# Shaping a nanobody interface against a TfoX domain

The starting design is a 118-residue nanobody modelled against a largely helical surface of its target, a TfoX domain-containing protein from Bacteroidota.

Target sequence: MMKMNELPNIGSELAKRLESAGFGTVESLKEAGSRQVFQALNAMDPSVCINTLYALEGAVRNIRWHSLSLEDKRDLNEFFKLVKSSTRVR

Starting design: QVQLVESGGGLVQAGGSLRLSCAASGSTISLYVMGWYRQAPGKERELVAAILSNGRYTYYADSVKGRFTISRDNAKNTVYLQMNSLKPEDTAVYYCAALRYYETPDYWGQGTQVTVSS

Structure prediction before any mutation:
Amino acid sequence: MMKMNELPNIGSELAKRLESAGFGTVESLKEAGSRQVFQALNAMDPSVCINTLYALEGAVRNIRWHSLSLEDKRDLNEFFKLVKSSTRVR
Amino acid sequence: QVQLVESGGGLVQAGGSLRLSCAASGSTISLYVMGWYRQAPGKERELVAAILSNGRYTYYADSVKGRFTISRDNAKNTVYLQMNSLKPEDTAVYYCAALRYYETPDYWGQGTQVTVSS
């Protein structure tokens, strides 16, 4: 059974945040996928950045995040802006 | 530069369906994330559904999952929201929005009223 900190891109600080968000196992992270996990992290801490989303997607695929394709990064960036734009407006 | 005009709103009984359209002009929406927001009286505007520029990912608020479907037709420069199994809680002004450059929508439509009666 692979431990969370043995995944690429996942350091001790991110692993702690993932555990706090309910994604304390590699299986739970991969089952949820980067976008669902990122939404949960953003709900806990709205300052979470695009690099965290890249890190999560790379971890799900078991690759270093710089190996993500330009197309995948573009899609993740669009999703990131969407999540940030979902703040309610009076 | 981009003008967004919603249509298809109206009065409908609970359990009914409506299809909203958002026609864009001035520039193509092919590079924009498109979204539908809604605002009920006395409440904050909330994101209801969104679709990425290439259509590969769609987002839905939990309150509408399984009932609403967003789609886009880049050739017609138009975005749609199919709303099924409507509830009184869905009563709101629905706004089309286009997002590309910022972490908030770049352009908004004028809104279309949807009223769901029991």

Numbering is sequential along each chain and follows no antibody scheme. Nothing here is measured: every structure and every effect on binding is a computed prediction.

The binder's CDR2 meets a charged patch, where S53, N54 and R56 engage target E71, R74, D75 and E78. Binder L47, A50, Y59 and L99 gather around the hydrophobic target L82, while CDR3 and the framework reach along the target from K81 to R90. Each step alters the working design, the best found so far.

## 1. L52→G/N54→D/Y101→L

Binder L52 rests on target D75 and E78, N54 hydrogen-bonds to D75, and Y101 grazes target K81. Against the starting design, these changes are predicted to give a far poorer binder.

No reliable pose emerges. An aspartate facing target D75 could be repelled and glycine could loosen the loop, but the effects cannot be separated. The starting design stays.

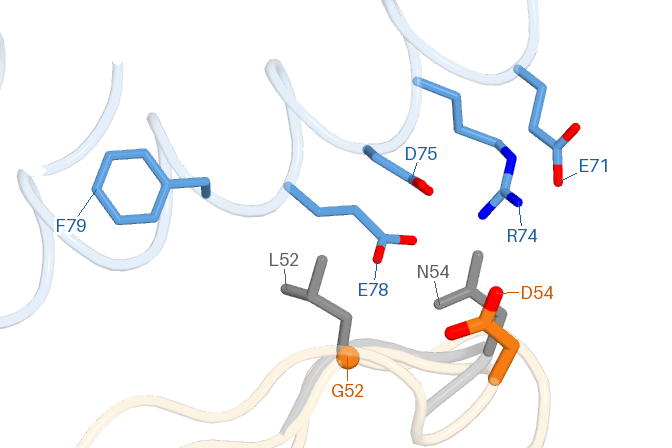
L52→G/N54→D laid onto the earlier pose near target D75 and E78, with old side chains gray, new ones orange and target residues blue. Throughout, dashed lines are the polar contacts of just the one model drawn; the description keeps to bonds found in a majority of the models.

## 2. L52→R/S53→N/L99→H

Next to binder L52, S53 hydrogen-bonds to target R74 and E78, while binder L99 lies against target K81, L82 and S85. This combination worsens predicted binding greatly.

The binder can no longer be placed with confidence. Larger residues may crowd CDR2, and histidine may suit target L82 less than leucine does. The changes are discarded.

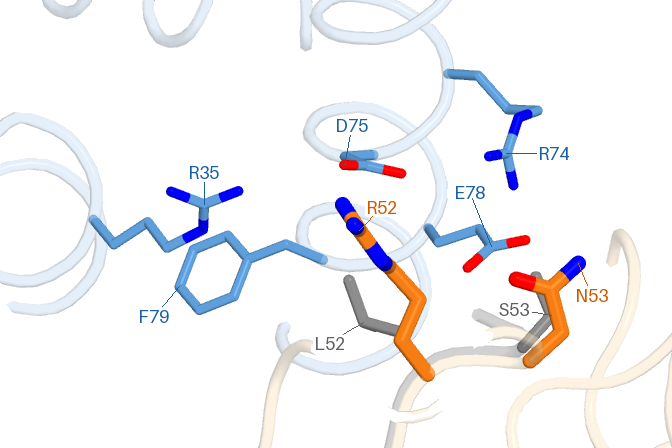
L52→R/S53→N superimposed on the earlier pose, beside target R74, D75 and E78.

## 3. R56→Q/Y101→F/Y102→F

Binder R56 forms salt bridges with target E71 and D75, whereas both tyrosines only brush target K81. Under these changes, the predicted affinity falls steeply.

Again the pose is uncertain. Removing a positive charge from beside an acidic patch is a plausible cause, though the lost tyrosine hydroxyls may also matter. The starting design is retained.

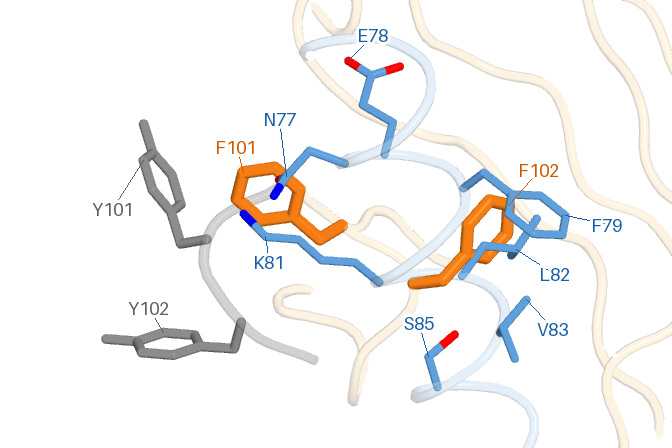
Y101→F/Y102→F laid onto the earlier pose, with target N77, K81 and S85.

## 4. M34→V/L99→V/Y101→L

Binder M34 has no steady target contact, L99 touches target K81, L82 and S85, and Y101 scarcely reaches K81. Together, the changes make computed binding stronger.

The pose shifts. Binder L101 settles on target N77 and E78, V99 keeps K81 and L82, and V34 grazes L82. Binder Y37 trades its hydrogen bond with target S85 for one to the L82 backbone. Smaller aliphatic residues may seat the helix better, although none can be credited alone. All three enter the working design.

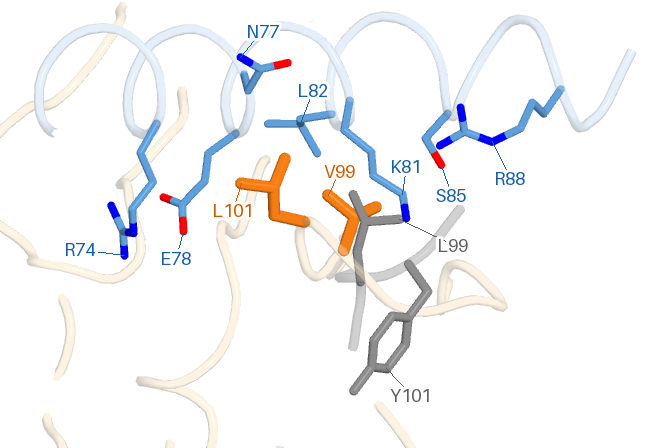
L99→V/Y101→L beside target N77, E78, K81 and L82.

## 5. S53→N

Binder S53 hydrogen-bonds to target R74 and E78 through its side chain, and to E78 through its backbone. The computed verdict on S53→N is sharply reduced binding.

Asparagine hardly reaches either partner, and neighbouring N54 loses its bond to target D75. New polar contacts elsewhere do not compensate. Serine's short hydroxyl probably fits a geometry that the longer amide cannot, and it stays.

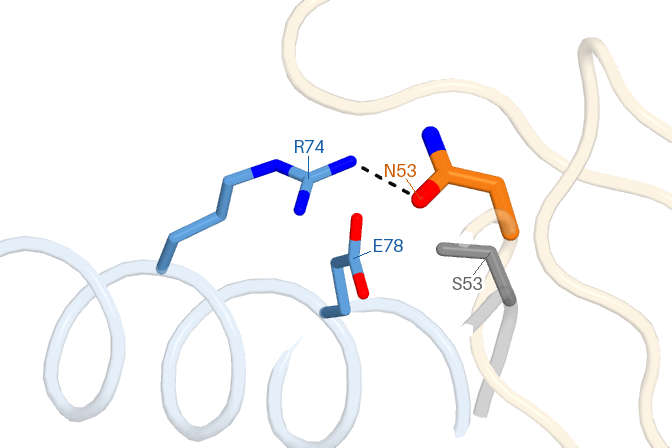
S53→N with target R74 and E78.

## 6. V33→A

In CDR1, V33 sits against target E78 and L82. Relative to the working design, V33→A is predicted to yield a better binder.

Alanine keeps both contacts. Binder L52 gains contact with target E78 and binder D106 forms a salt bridge with target K81, although framework Y37 and L47 lose their packing against L82. Less bulk may let the surrounding loops settle more favorably. A33 is carried forward.

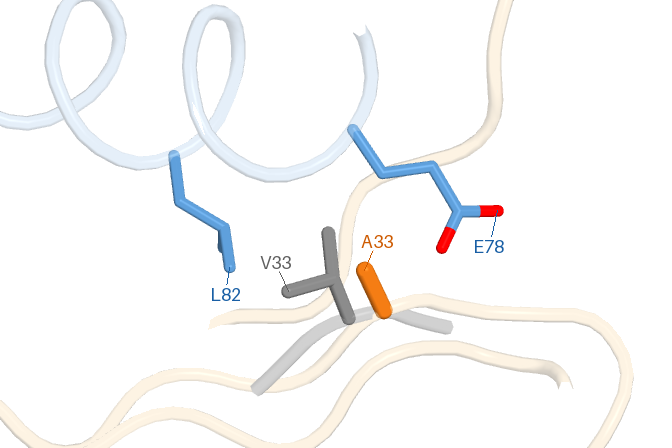
V33→A with target E78 and L82.

## 7. L52→K/R56→K/Y59→P

Binder L52 touches target D75 and E78, and R56 pairs with target E71. Binder Y59 covers target R35, Q39 and F79, hydrogen-bonding to Q39. This set is expected to worsen binding severely.

Binder K52 pairs with target D75 but approaches the like-charged R74. K56 has no steady partner, P59 loses target Q39, and binder N54 loses its bond to D75. These costs probably outweigh the new salt bridge, and the set is dropped.

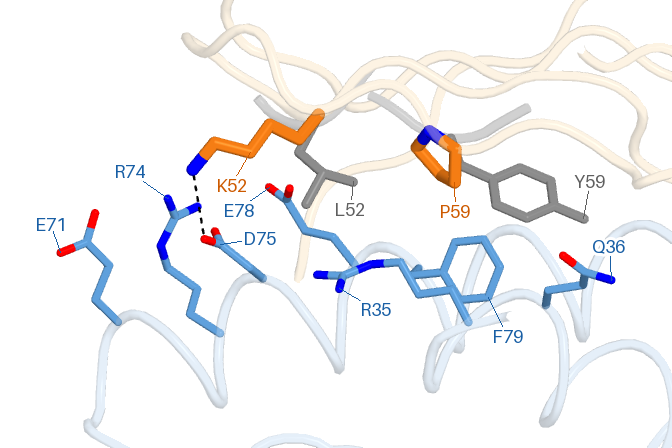
L52→K/Y59→P among target R35, R74, D75 and F79.

## 8. L52→S

Binder L52 lays a hydrophobic side chain against the acidic target D75 and E78. Under L52→S, the modelled affinity hardly moves.

Serine only skims those residues. Binder Y57 gains contact with D75, while S53 loses its bond to target R74. Leucine's packing thus appears dispensable, but with no gain the working design keeps it.

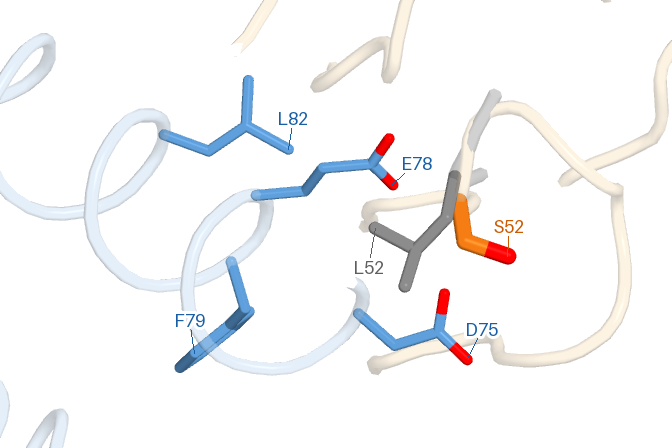
L52→S near target D75 and E78.

## 9. S53→D/Y57→A/L101→F

Binder S53 bonds to target R74 and E78, Y57 leans on target R35, and L101 spans target R74, N77 and E78. The changes make predicted binding weaker.

Binder D53 forms a salt bridge with target R74 but sits close to the negative E78. A57 loses contact, F101 gives up E78, and binder N54 again loses its bond to target D75. Repulsion and lost packing may both contribute. None of the changes is kept.

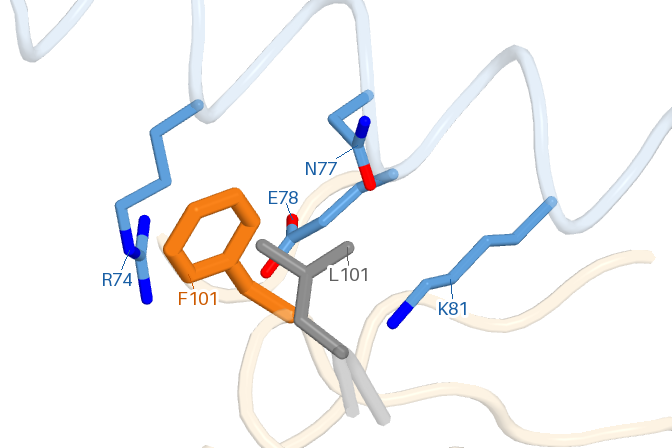
L101→F with target R74, N77, E78 and K81.

## 10. L52→S/Y57→Q/D106→P

Binder L52 meets target D75 and E78, and Y57 meets target R35. Binder D106 forms salt bridges with target K81 and R88 and a hydrogen bond with S85. The predicted verdict is improved binding.

Binder S52 makes only light contact, Q57 reaches both target R35 and D75, and P106 rests on S85 without the salt bridges. Framework Y37 and L47 regain their packing on target L82, and L47 adds V83. Since L52→S alone is neutral, the gain probably involves the other changes, perhaps through this hydrophobic packing. All three join the working design.

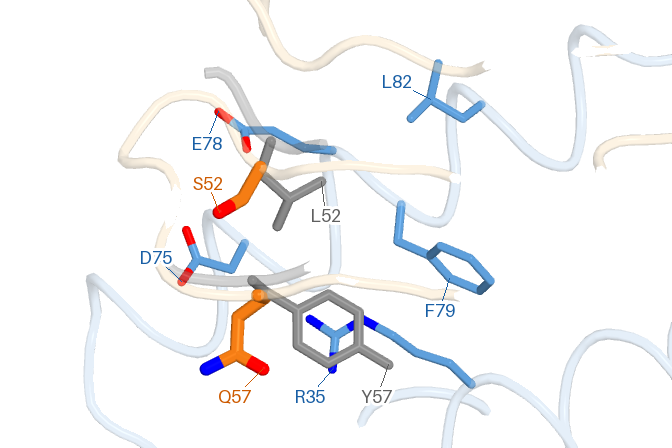
L52→S/Y57→Q beside target R35, D75 and E78.

## 11. A33→P/T58→I/Y59→H

Binder A33 contacts target E78, T58 grazes target R35, and Y59 lies across target R35, Q36, Q39 and F79. Against the working design, the variant is predicted to be a poorer binder.

Binder P33 adds target L82, I58 has no steady contact, and H59 keeps the Q39 hydrogen bond but covers less of the patch. Binder N54 loses its bonds to target E71 and D75. A less well seated CDR2 may explain the decline, and the variant is set aside.

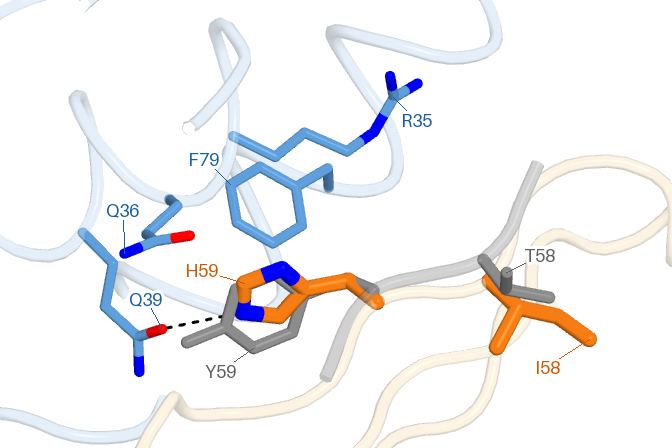
T58→I/Y59→H with target R35, Q36, Q39 and F79.

## 12. T28→S/Q57→K/P105→L

Binder Q57 lies against target R35 and D75, while T28 and P105 have no steady target contact. This combination tends to leave computed binding alone.

Binder K57 keeps both contacts but sits near positive charges, including target R35, and binder R56 gains a salt bridge with D75. These effects may cancel. S28 and L105 still lack steady partners, and the working design stands.

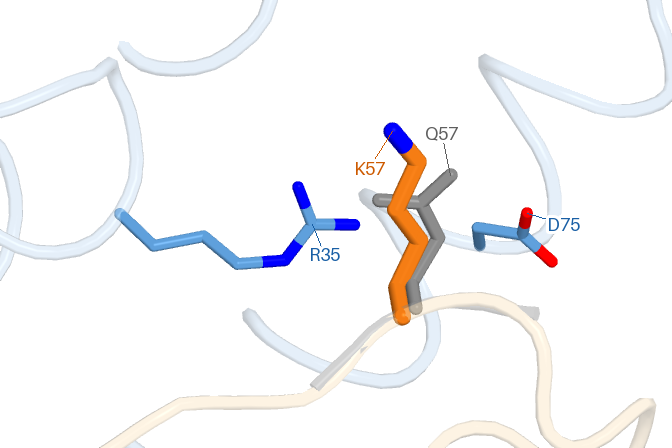
Q57→K with target R35 and D75.

## 13. P105→L

Binder P105, which makes no lasting contact with the target, now changes alone. Under P105→L, the predicted affinity stays about level.

Leucine just reaches target R88. Binder D62 gains a hydrogen bond to target Q36, and binder R100 loses its backbone bond to target K81. The position seems peripheral, and proline remains.

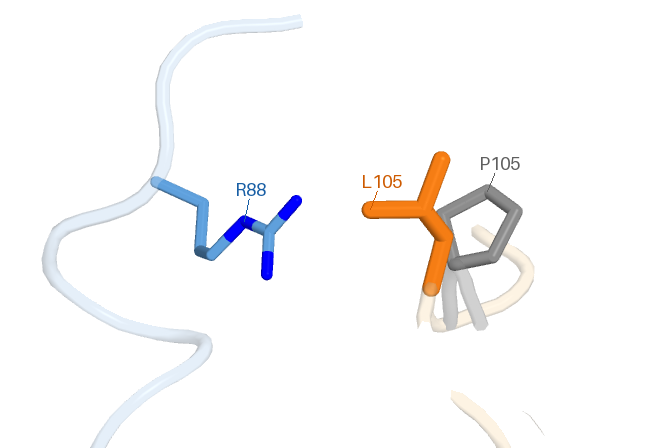
P105→L near target R88.

## 14. S52→T

Binder S52 lightly touches target D75 and E78. S52→T makes modelled binding essentially no different.

Threonine rests more fully against D75, while binder N54 loses its bond to target E71. As with leucine, extra packing here seems to add little. Serine is retained.

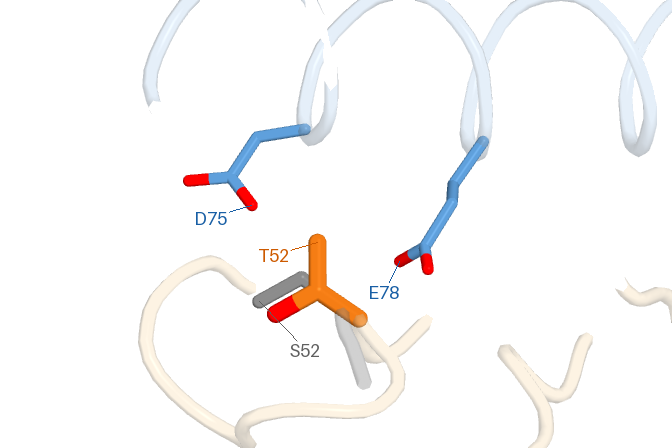
S52→T with target D75 and E78.

## 15. P106→Q

Binder P106 rests on target S85. The computed verdict on P106→Q is roughly unchanged binding.

Glutamine keeps that contact and adds a hydrogen bond to S85. Such a bond may merely replace one to water, which would explain the lack of gain. The working design keeps proline.

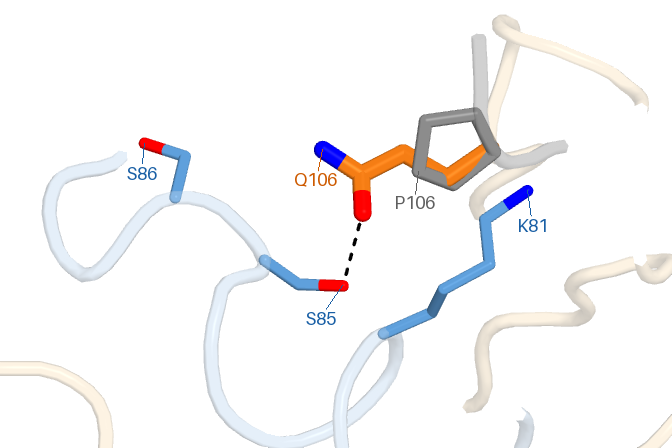
P106→Q beside target K81, S85 and S86.

## 16. G35→Q

Binder G35, which has no side chain, is in faint contact with target L82. Against the working design, G35→Q is predicted to leave a far poorer binder.

No dependable pose is found, so contacts cannot explain the loss. Glutamine probably intrudes on the space that target L82 occupies. Glycine stays.

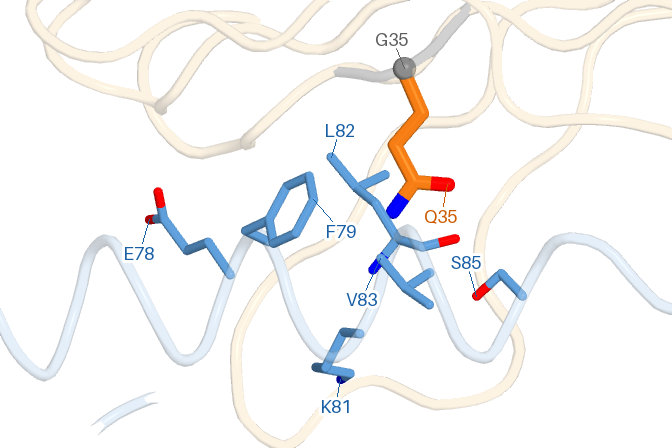
G35→Q laid onto the earlier pose, near target E78, K81 and L82.

## The final design and what the target favors

The best design is that of step 10, which is predicted to bind far better than the start and has a confidently modelled interface. It carries V33→A/M34→V/L52→S/Y57→Q/L99→V/Y101→L/D106→P.

Final design: QVQLVESGGGLVQAGGSLRLSCAASGSTISLYAVGWYRQAPGKERELVAAISSNGRQTYYADSVKGRFTISRDNAKNTVYLQMNSLKPEDTAVYYCAAVRLYETPPYWGQGTQVTVSS

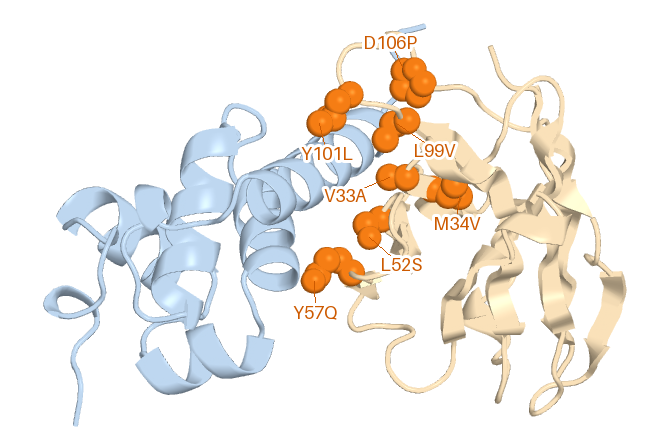
The final complex, with the target pale blue, the binder pale orange and side chains that differ from the start as orange spheres.

Around target L82, the predictions favor hydrophobic packing with room for the helix. Binder Y37, L47 and V99 supply the packing, with glycine at 35 and alanine rather than valine at 33. Binder L101 extends the contact to target R74, N77 and E78.

At the charged patch, they favor precise polar contacts: serine at binder 53 for target E78, asparagine at 54 for target E71 and D75, and arginine at 56 for E71. A broad aromatic residue, tyrosine at binder 59, covers target R35, Q36, Q39 and F79. Of these four positions, only 53 is tested alone.

Binder position 52 tolerates leucine, serine or threonine, 105 proline or leucine, and 106 proline or glutamine. The predictions argue most directly against bulk at binder 35 and a longer side chain at 53. More tentatively, they disfavor acidic residues facing target D75 and E78, positive residues at binder 52, and changes that break the hydrogen bond from binder N54 to target D75.